# Minibinder variants against a bacterial HTH luxR-type domain-containing protein

Target sequence: MNQEIDNKLLIAVVKNDDISIRLFIDICQSIIFGALKSFDQIDYEDKQDLLQTIIQKKIFGINGDWVGIKKFRGDCKFSSFLYQITRNETLSYLKSKGMKYKPKTSSIDDVYKLFNKNTNLEDSLSLQYCLSTLKNKEQKIMKLVSEGYKQREIADIMKEKPNTIAAIISRANRKLKKCMQDN

Starting binder sequence: MKEIIDFARAELEEAKQRLEEIKKGGASDEEIRELMELAQFALAFLKDFFDDDDPDGDDDGDDDDDDERNEAQSLMVQFWMLMLELISIRR

In silico complex, binder last:
Amino acid sequence: MNQEIDNKLLIAVVKNDDISIRLFIDICQSIIFGALKSFDQIDYEDKQDLLQTIIQKKIFGINGDWVGIKKFRGDCKFSSFLYQITRNETLSYLKSKGMKYKPKTSSIDDVYKLFNKNTNLEDSLSLQYCLSTLKNKEQKIMKLVSEGYKQREIADIMKEKPNTIAAIISRANRKLKKCMQDN
Amino acid sequence: MKEIIDFARAELEEAKQRLEEIKKGGASDEEIRELMELAQFALAFLKDFFDDDDPDGDDDGDDDDDDERNEAQSLMVQFWMLMLELISIRR
Repeated sequence: MNQEIDNKLLIAVVKNDDISIRLFIDICQSIIFGALKSFDQIDYEDKQDLLQTIIQKKIFGINGDWVGIKKFRGDCKFSSFLYQITRNETLSYLKSKGMKYKPKTSSIDDVYKLFNKNTNLEDSLSLQYCLSTLKNKEQKIMKLVSEGYKQREIADIMKEKPNTIAAIISRANRKLKKCMQDN
Repeated sequence: MKEIIDFARAELEEAKQRLEEIKKGGASDEEIRELMELAQFALAFLKDFFDDDDPDGDDDGDDDDDDERNEAQSLMVQFWMLMLELISIRR
């Protein structure tokens, strides 16, 4: 994690230093694959294909001119820039699959999983339970958010400071995430 | 960060529209499942950017007013509550 892509490394890569290129690609692969971990819907083989596509298309470039490095302006860490490229490409990938591939009707195994909704029933009970563990004030604020009120409007309704509402919402999201993982 | 929020906001608006259509006319199990998966994807996506992941540790806690973070947290709540509504419809 403390191997970072700095300007010295980037300059050496653009000058085609083979040792620097190998190090740079290894670091990029780690960062890109780490960003892909949160996309459970994409299986491992497709993640590997997407990783290679990002490196080849967005970093190295079709013309082999290191277009990703040349587009980097230096106003953030390169790792953050690479993280954003990865997320944008992954979203485009998912959208193209949803728009270009009409999924064929589900296989019999997929239909069987649909009829066996025990997981969905357990998820329903888990979500209802986890929501019930929040304080009444937190639940009220979450309901107002779900109705489309902005945080400033909620602050006025609840007679609280906007920063207090923001903190409550952030903590509620964290509690829900932890509760759903534990159950 | 703005693109991430814009994507999640657009997905939420589409999901809300589909949910209202489901409430009016009923829905197949597949339509409900697809909308549930969309909500879970958007929630995981927002969580990954705006949850406990530390930035690389060079500039920790530099700004205290992050409107994008606050909007992401509100979007997360809306996806949680949308999932709850979908689960209730499945009954």

All structures and binding effects described here were computed rather than measured, and may be mistaken.

## The acidic loop and the end of helix 3

The first variant carried D58E, at a binder loop residue with no stable target contact. In terms of predicted binding, the replacement left the binder on par with its parent, the starting design. The pose moved, but E58 also made no lasting contact, so the extra methylene probably had nothing to reach.

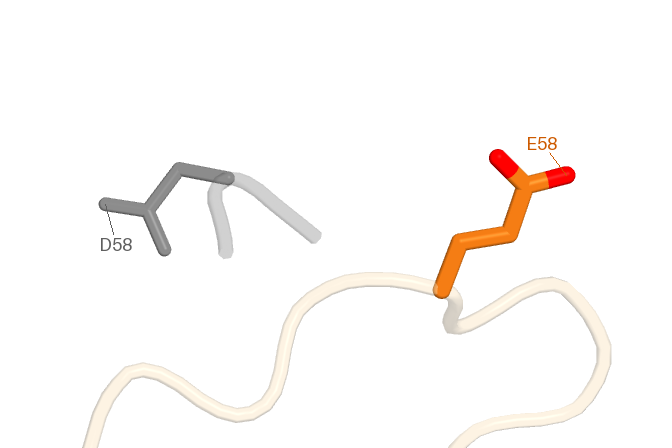
The D58E site, with the old side chain in gray and the new one in orange; target residues, blue in the close-ups, are too distant to appear here. The close-ups each come from a single predicted structure, whose polar contacts are dashed; the text follows the consensus of the predictions, so the two can differ.

I87T altered a residue near the end of binder helix 3 that rested against target S124. After this replacement, the binder was predicted to hold the target more tightly than the parent did. T87 still lay against S124, in a shifted pose. A smaller, more polar side chain may suit a serine neighbor better than isoleucine does, although no new hydrogen bond appeared there. The I87T design became the parent.

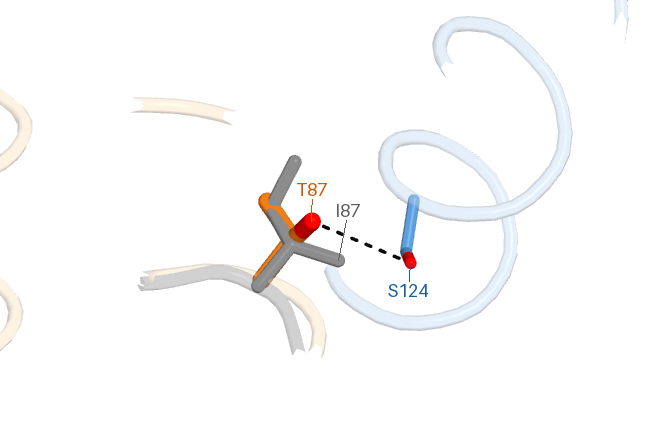
The I87T replacement beside target S124.

D59G removed a carboxylate from the binder loop, where D59 had no persistent partner. With D59G, the modelled binder appeared to bind just as tightly, and the parent was kept. G59 was likewise free of stable contacts, and the pose changed enough to separate binder F7 from target N88. Neither that contact nor the loop charge seemed to matter much.

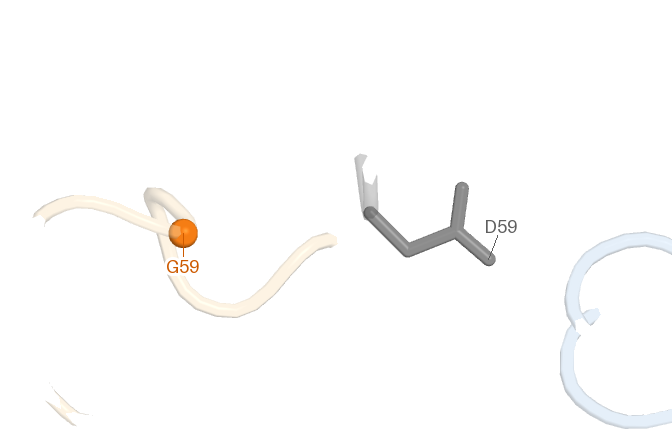
The D59G site, with no target residue near enough to be drawn.

## The first half of helix 3 and the face of helix 2

Q73N+Q78G changed two residues of binder helix 3. Q73 had touched target S170 and hydrogen-bonded to N173 through both backbone and side-chain interactions, while Q78 had leaned on target V145. The pair presumably left binding equal to that of the parent, which was retained. N73 preserved the contacts of the glutamine, G78 no longer reached V145, and binder F7 left target N88 as the pose adjusted. The shorter amide could apparently do the same job, and the contribution of Q78 was probably small.

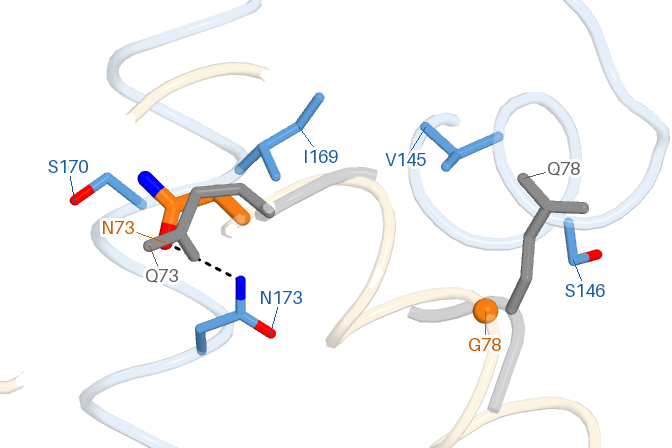
Q73N+Q78G with target V145, S146, I169, S170 and N173.

F41H replaced a phenyl ring on binder helix 2 that lay against target R87. The variant was expected to grip the target about as firmly as the parent, and was not carried forward. In an altered pose, H41 hydrogen-bonded to R87 and touched both R87 and Y101 of the target. The polar interaction may merely have made up for the loss of hydrophobic surface.

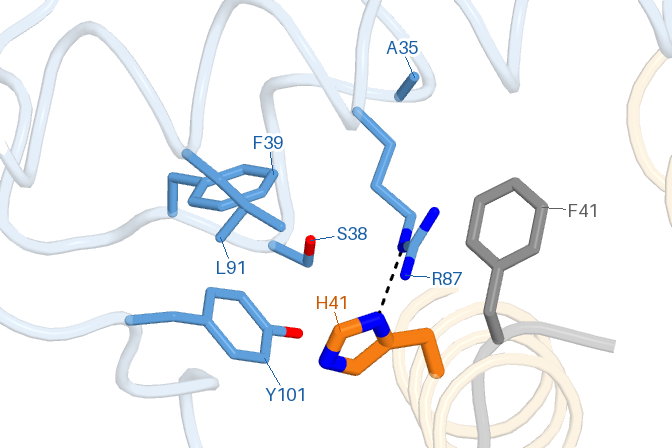
F41H among target residues including R87, L91 and Y101.

S74W put a large aromatic group on binder helix 3, where the serine had hydrogen-bonded to target Q151. With S74W, the binder appeared in the prediction to bind far less tightly, and the parent stood. No reliable pose emerged, so new contacts could not be assigned. The indole was plausibly too bulky for the space near Q151, and unable to stand in for the serine's hydrogen bond.

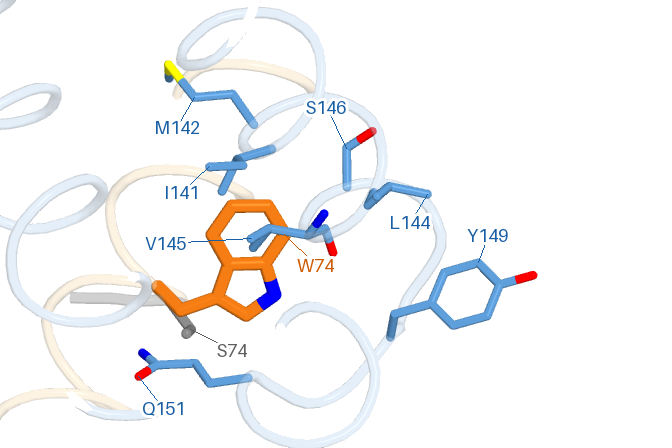
S74W with nearby target residues, including V145, Y149 and Q151.

## Helices 1 and 2 and the middle and end of helix 3

D29K+T87Q reversed a charge on binder helix 2, at a residue without a stable target contact, and lengthened the helix 3 side chain that touched target S124. In terms of computed binding, the pair made the binder greatly inferior to the parent and was discarded. Its placement on the target was uncertain. T87Q was the likelier cause because it lay in the interface, where glutamine may have been too long, but an effect of D29K could not be excluded.

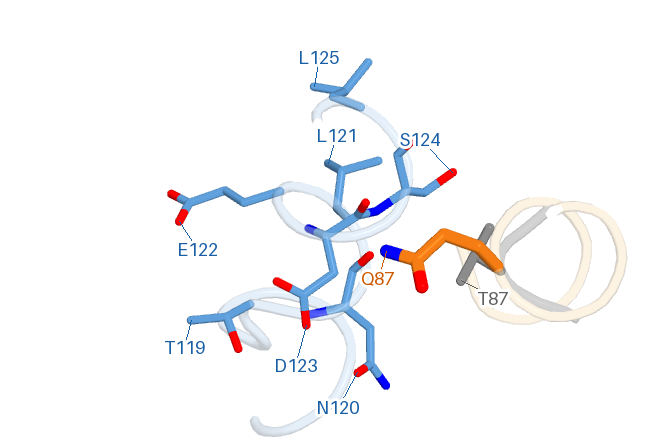
T87Q beside the target segment from T119 to L125, including S124.

F41Y added a hydroxyl to the binder ring that met target R87. After this replacement, the modelled binder held on about as tightly as the parent, which remained in place. Y41 kept the R87 contact and reached target I108, while the accompanying movement parted binder F7 from target N88. Phenylalanine, histidine and tyrosine thus performed alike, perhaps because each offers a flat ring to the arginine.

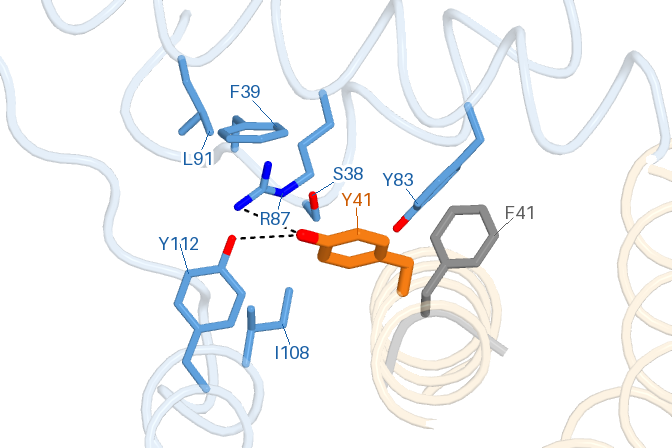
F41Y among target residues including Y83, R87 and I108.

E34L+F49Q exchanged two residues of binder helix 2, neither of which had a lasting target contact. With both replacements, predicted binding appeared just as tight, and the parent was unchanged. L34 only grazed target F115, and Q49 found no partner. In the shifted pose, binder F41 gained a contact with target Y83 and binder W80 with target K177, but these additions brought no evident net benefit.

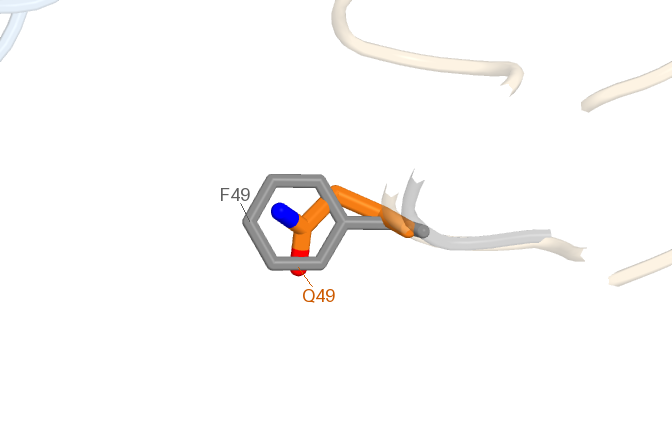
The F49Q site, with no target residue close enough to be shown.

V77S+T87A affected two contacts of binder helix 3: V77 had nestled against target M142 and V145, and T87 against target S124. The pair presumably made the binder a much poorer partner than the parent, and was dropped. No dependable pose was obtained. Serine probably suited the nonpolar M142 and V145 poorly, and alanine may have been too short to reach S124, but the two effects were not separated.

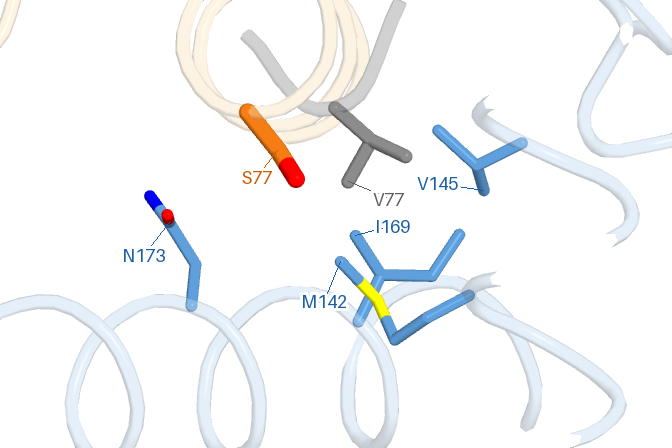
V77S with target M142, V145, I169 and N173.

E3K reversed a charge near the start of binder helix 1, where the glutamate had no stable contact. After E3K, the binder was predicted to hold the target about as tightly as before, so the parent was kept. K3 also stayed unengaged, and a change of pose again removed the contact between binder F7 and target N88. The charge at this position seemed to count for little.

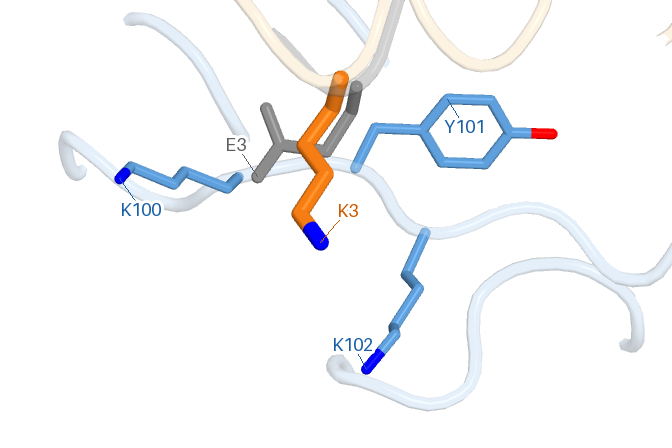
E3K with target K100, Y101 and K102.

## Helix 3 and the end of helix 2

M83V shortened a side chain of binder helix 3 that lay against target L127. With M83V, the computed binder appeared to bind less tightly, and the replacement was not kept. The pose was too uncertain for contacts to be read. Valine probably lacked the reach of methionine toward L127, and its β-branching is also less favorable in a helix.

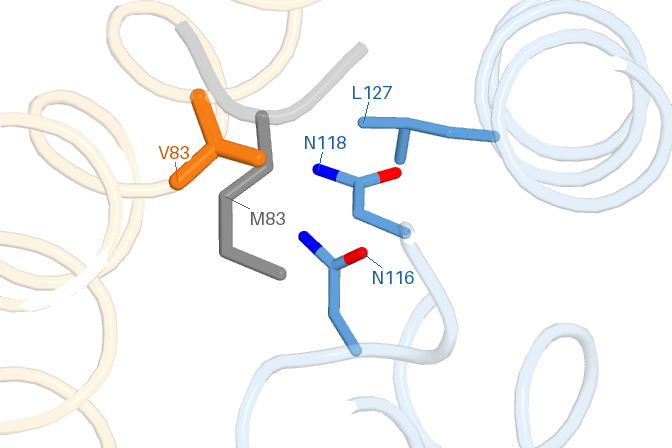
M83V with target N116, N118 and L127.

Q73S+T87Q replaced the binder glutamine that touched target S170 and hydrogen-bonded to N173, together with the threonine beside target S124. In terms of predicted binding, the pair left the binder far inferior to the parent, which was retained. No trustworthy pose resulted. Both variants containing T87Q had now fared badly, adding to the suspicion against it, although serine at position 73 may also have been too short to engage N173 fully.

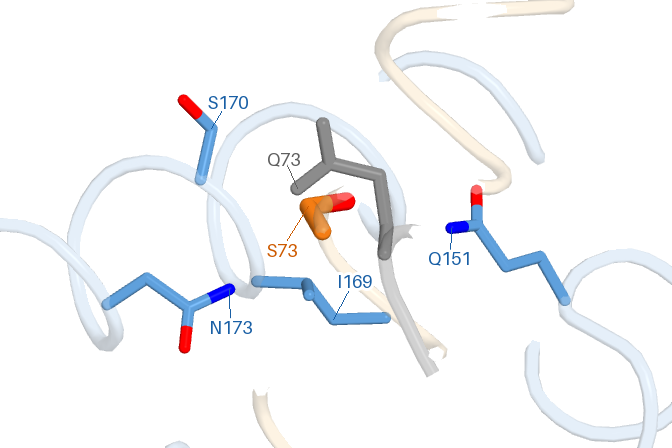
Q73S with target Q151, I169, S170 and N173.

E37S+Q73N combined a replacement on binder helix 2, where E37 had no steady partner, with a shorter amide facing target S170 and N173. The modelled variant held the target about as firmly as the parent and was not adopted. S37 just brushed target N116. N73 kept the S170 contact and the backbone hydrogen bond to N173, but lacked the other hydrogen bond. As the pose moved, binder W80 met target K177 and binder F7 left target N88. Asparagine again seemed tolerable at position 73, even with incomplete hydrogen bonding.

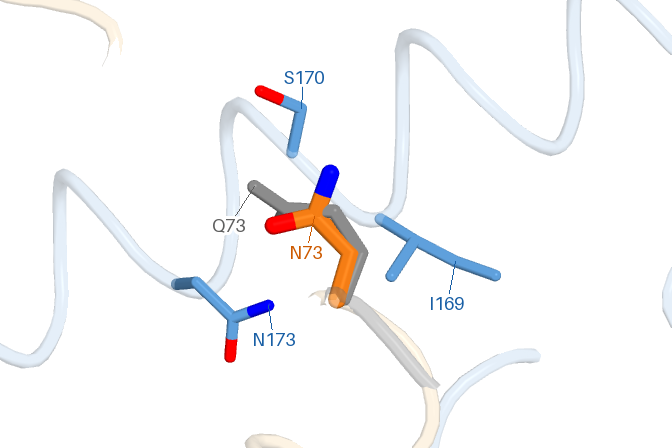
Q73N with target I169, S170 and N173.

K47F+S74D replaced a lysine on binder helix 2 that lay against target K177, and the helix 3 serine that hydrogen-bonded to target Q151. With this pair, the binder was predicted to bind far more tightly, and the variant became the new parent. In the shifted pose, F47 rested on target N173 and K177. D74 kept a hydrogen bond to Q151 while also pressing against Q151 and V145, and binder W80 gained a contact with K177.

Phenylalanine probably removed an unfavorable pairing of positive charges and covered the aliphatic stem of K177. Aspartate, a compact hydrogen-bond acceptor, may have suited Q151 where tryptophan had not. Neither replacement was tested alone, so the gain belonged to the pair. The new W80 contact was unlikely to explain it, having also appeared in variants that only matched their parent.

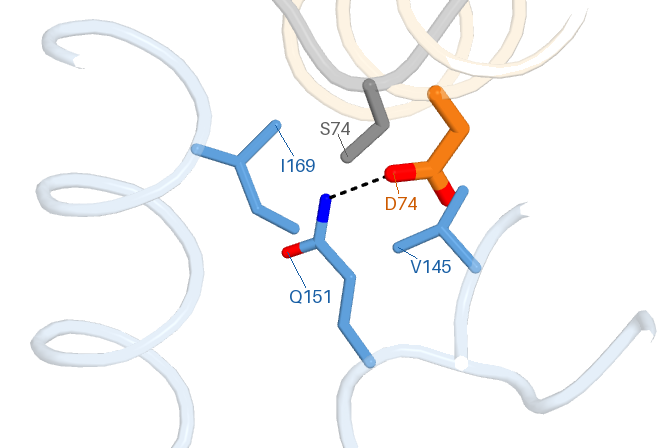
S74D with target V145, Q151 and I169.

## The resulting complex

The best design overall carried K47F+S74D+I87T. It was predicted to bind far better than the starting design, with a confidently modelled interface.

Final binder sequence: MKEIIDFARAELEEAKQRLEEIKKGGASDEEIRELMELAQFALAFLFDFFDDDDPDGDDDGDDDDDDERNEAQDLMVQFWMLMLELTSIRR

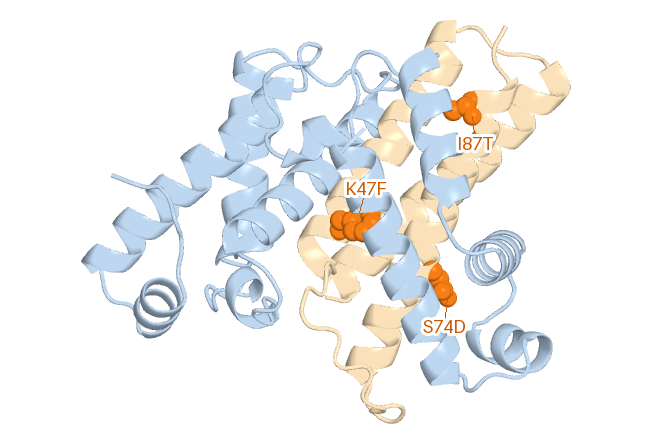
The whole final complex, with the target in pale blue, the binder in pale orange and the side chains that differ from the start as orange spheres.

## What the target favors

The predictions favored a binder whose helix 3 presented a nonpolar center flanked by polar residues. Binder V77 met target M142 and V145, and L84 met L127, Q128 and L131. Binder W80 lay against L127, M142, L176, K177 and M180 and hydrogen-bonded to N173. W80 and L84 were never varied, so their importance was inferred from contacts alone. At binder position 83, methionine was preferred to valine.

On the flanks, the models favored an amide at binder position 73 facing target S170 and N173, a small hydrogen-bonding residue at 74 facing Q151, and threonine at 87 beside S124. Any of the three rings tried at binder position 41 served against target R87. Near target K177, which formed a salt bridge with binder D51, the best design had phenylalanine in place of lysine at position 47, introduced together with aspartate at 74.

The predictions argued against tryptophan at binder position 74 and valine at 83. They also cast doubt on glutamine or alanine at 87 and serine at 73 or 77, although these were tested only in pairs. Replacements at binder positions 3, 58 and 59, which lacked stable contacts, offered no predicted gain.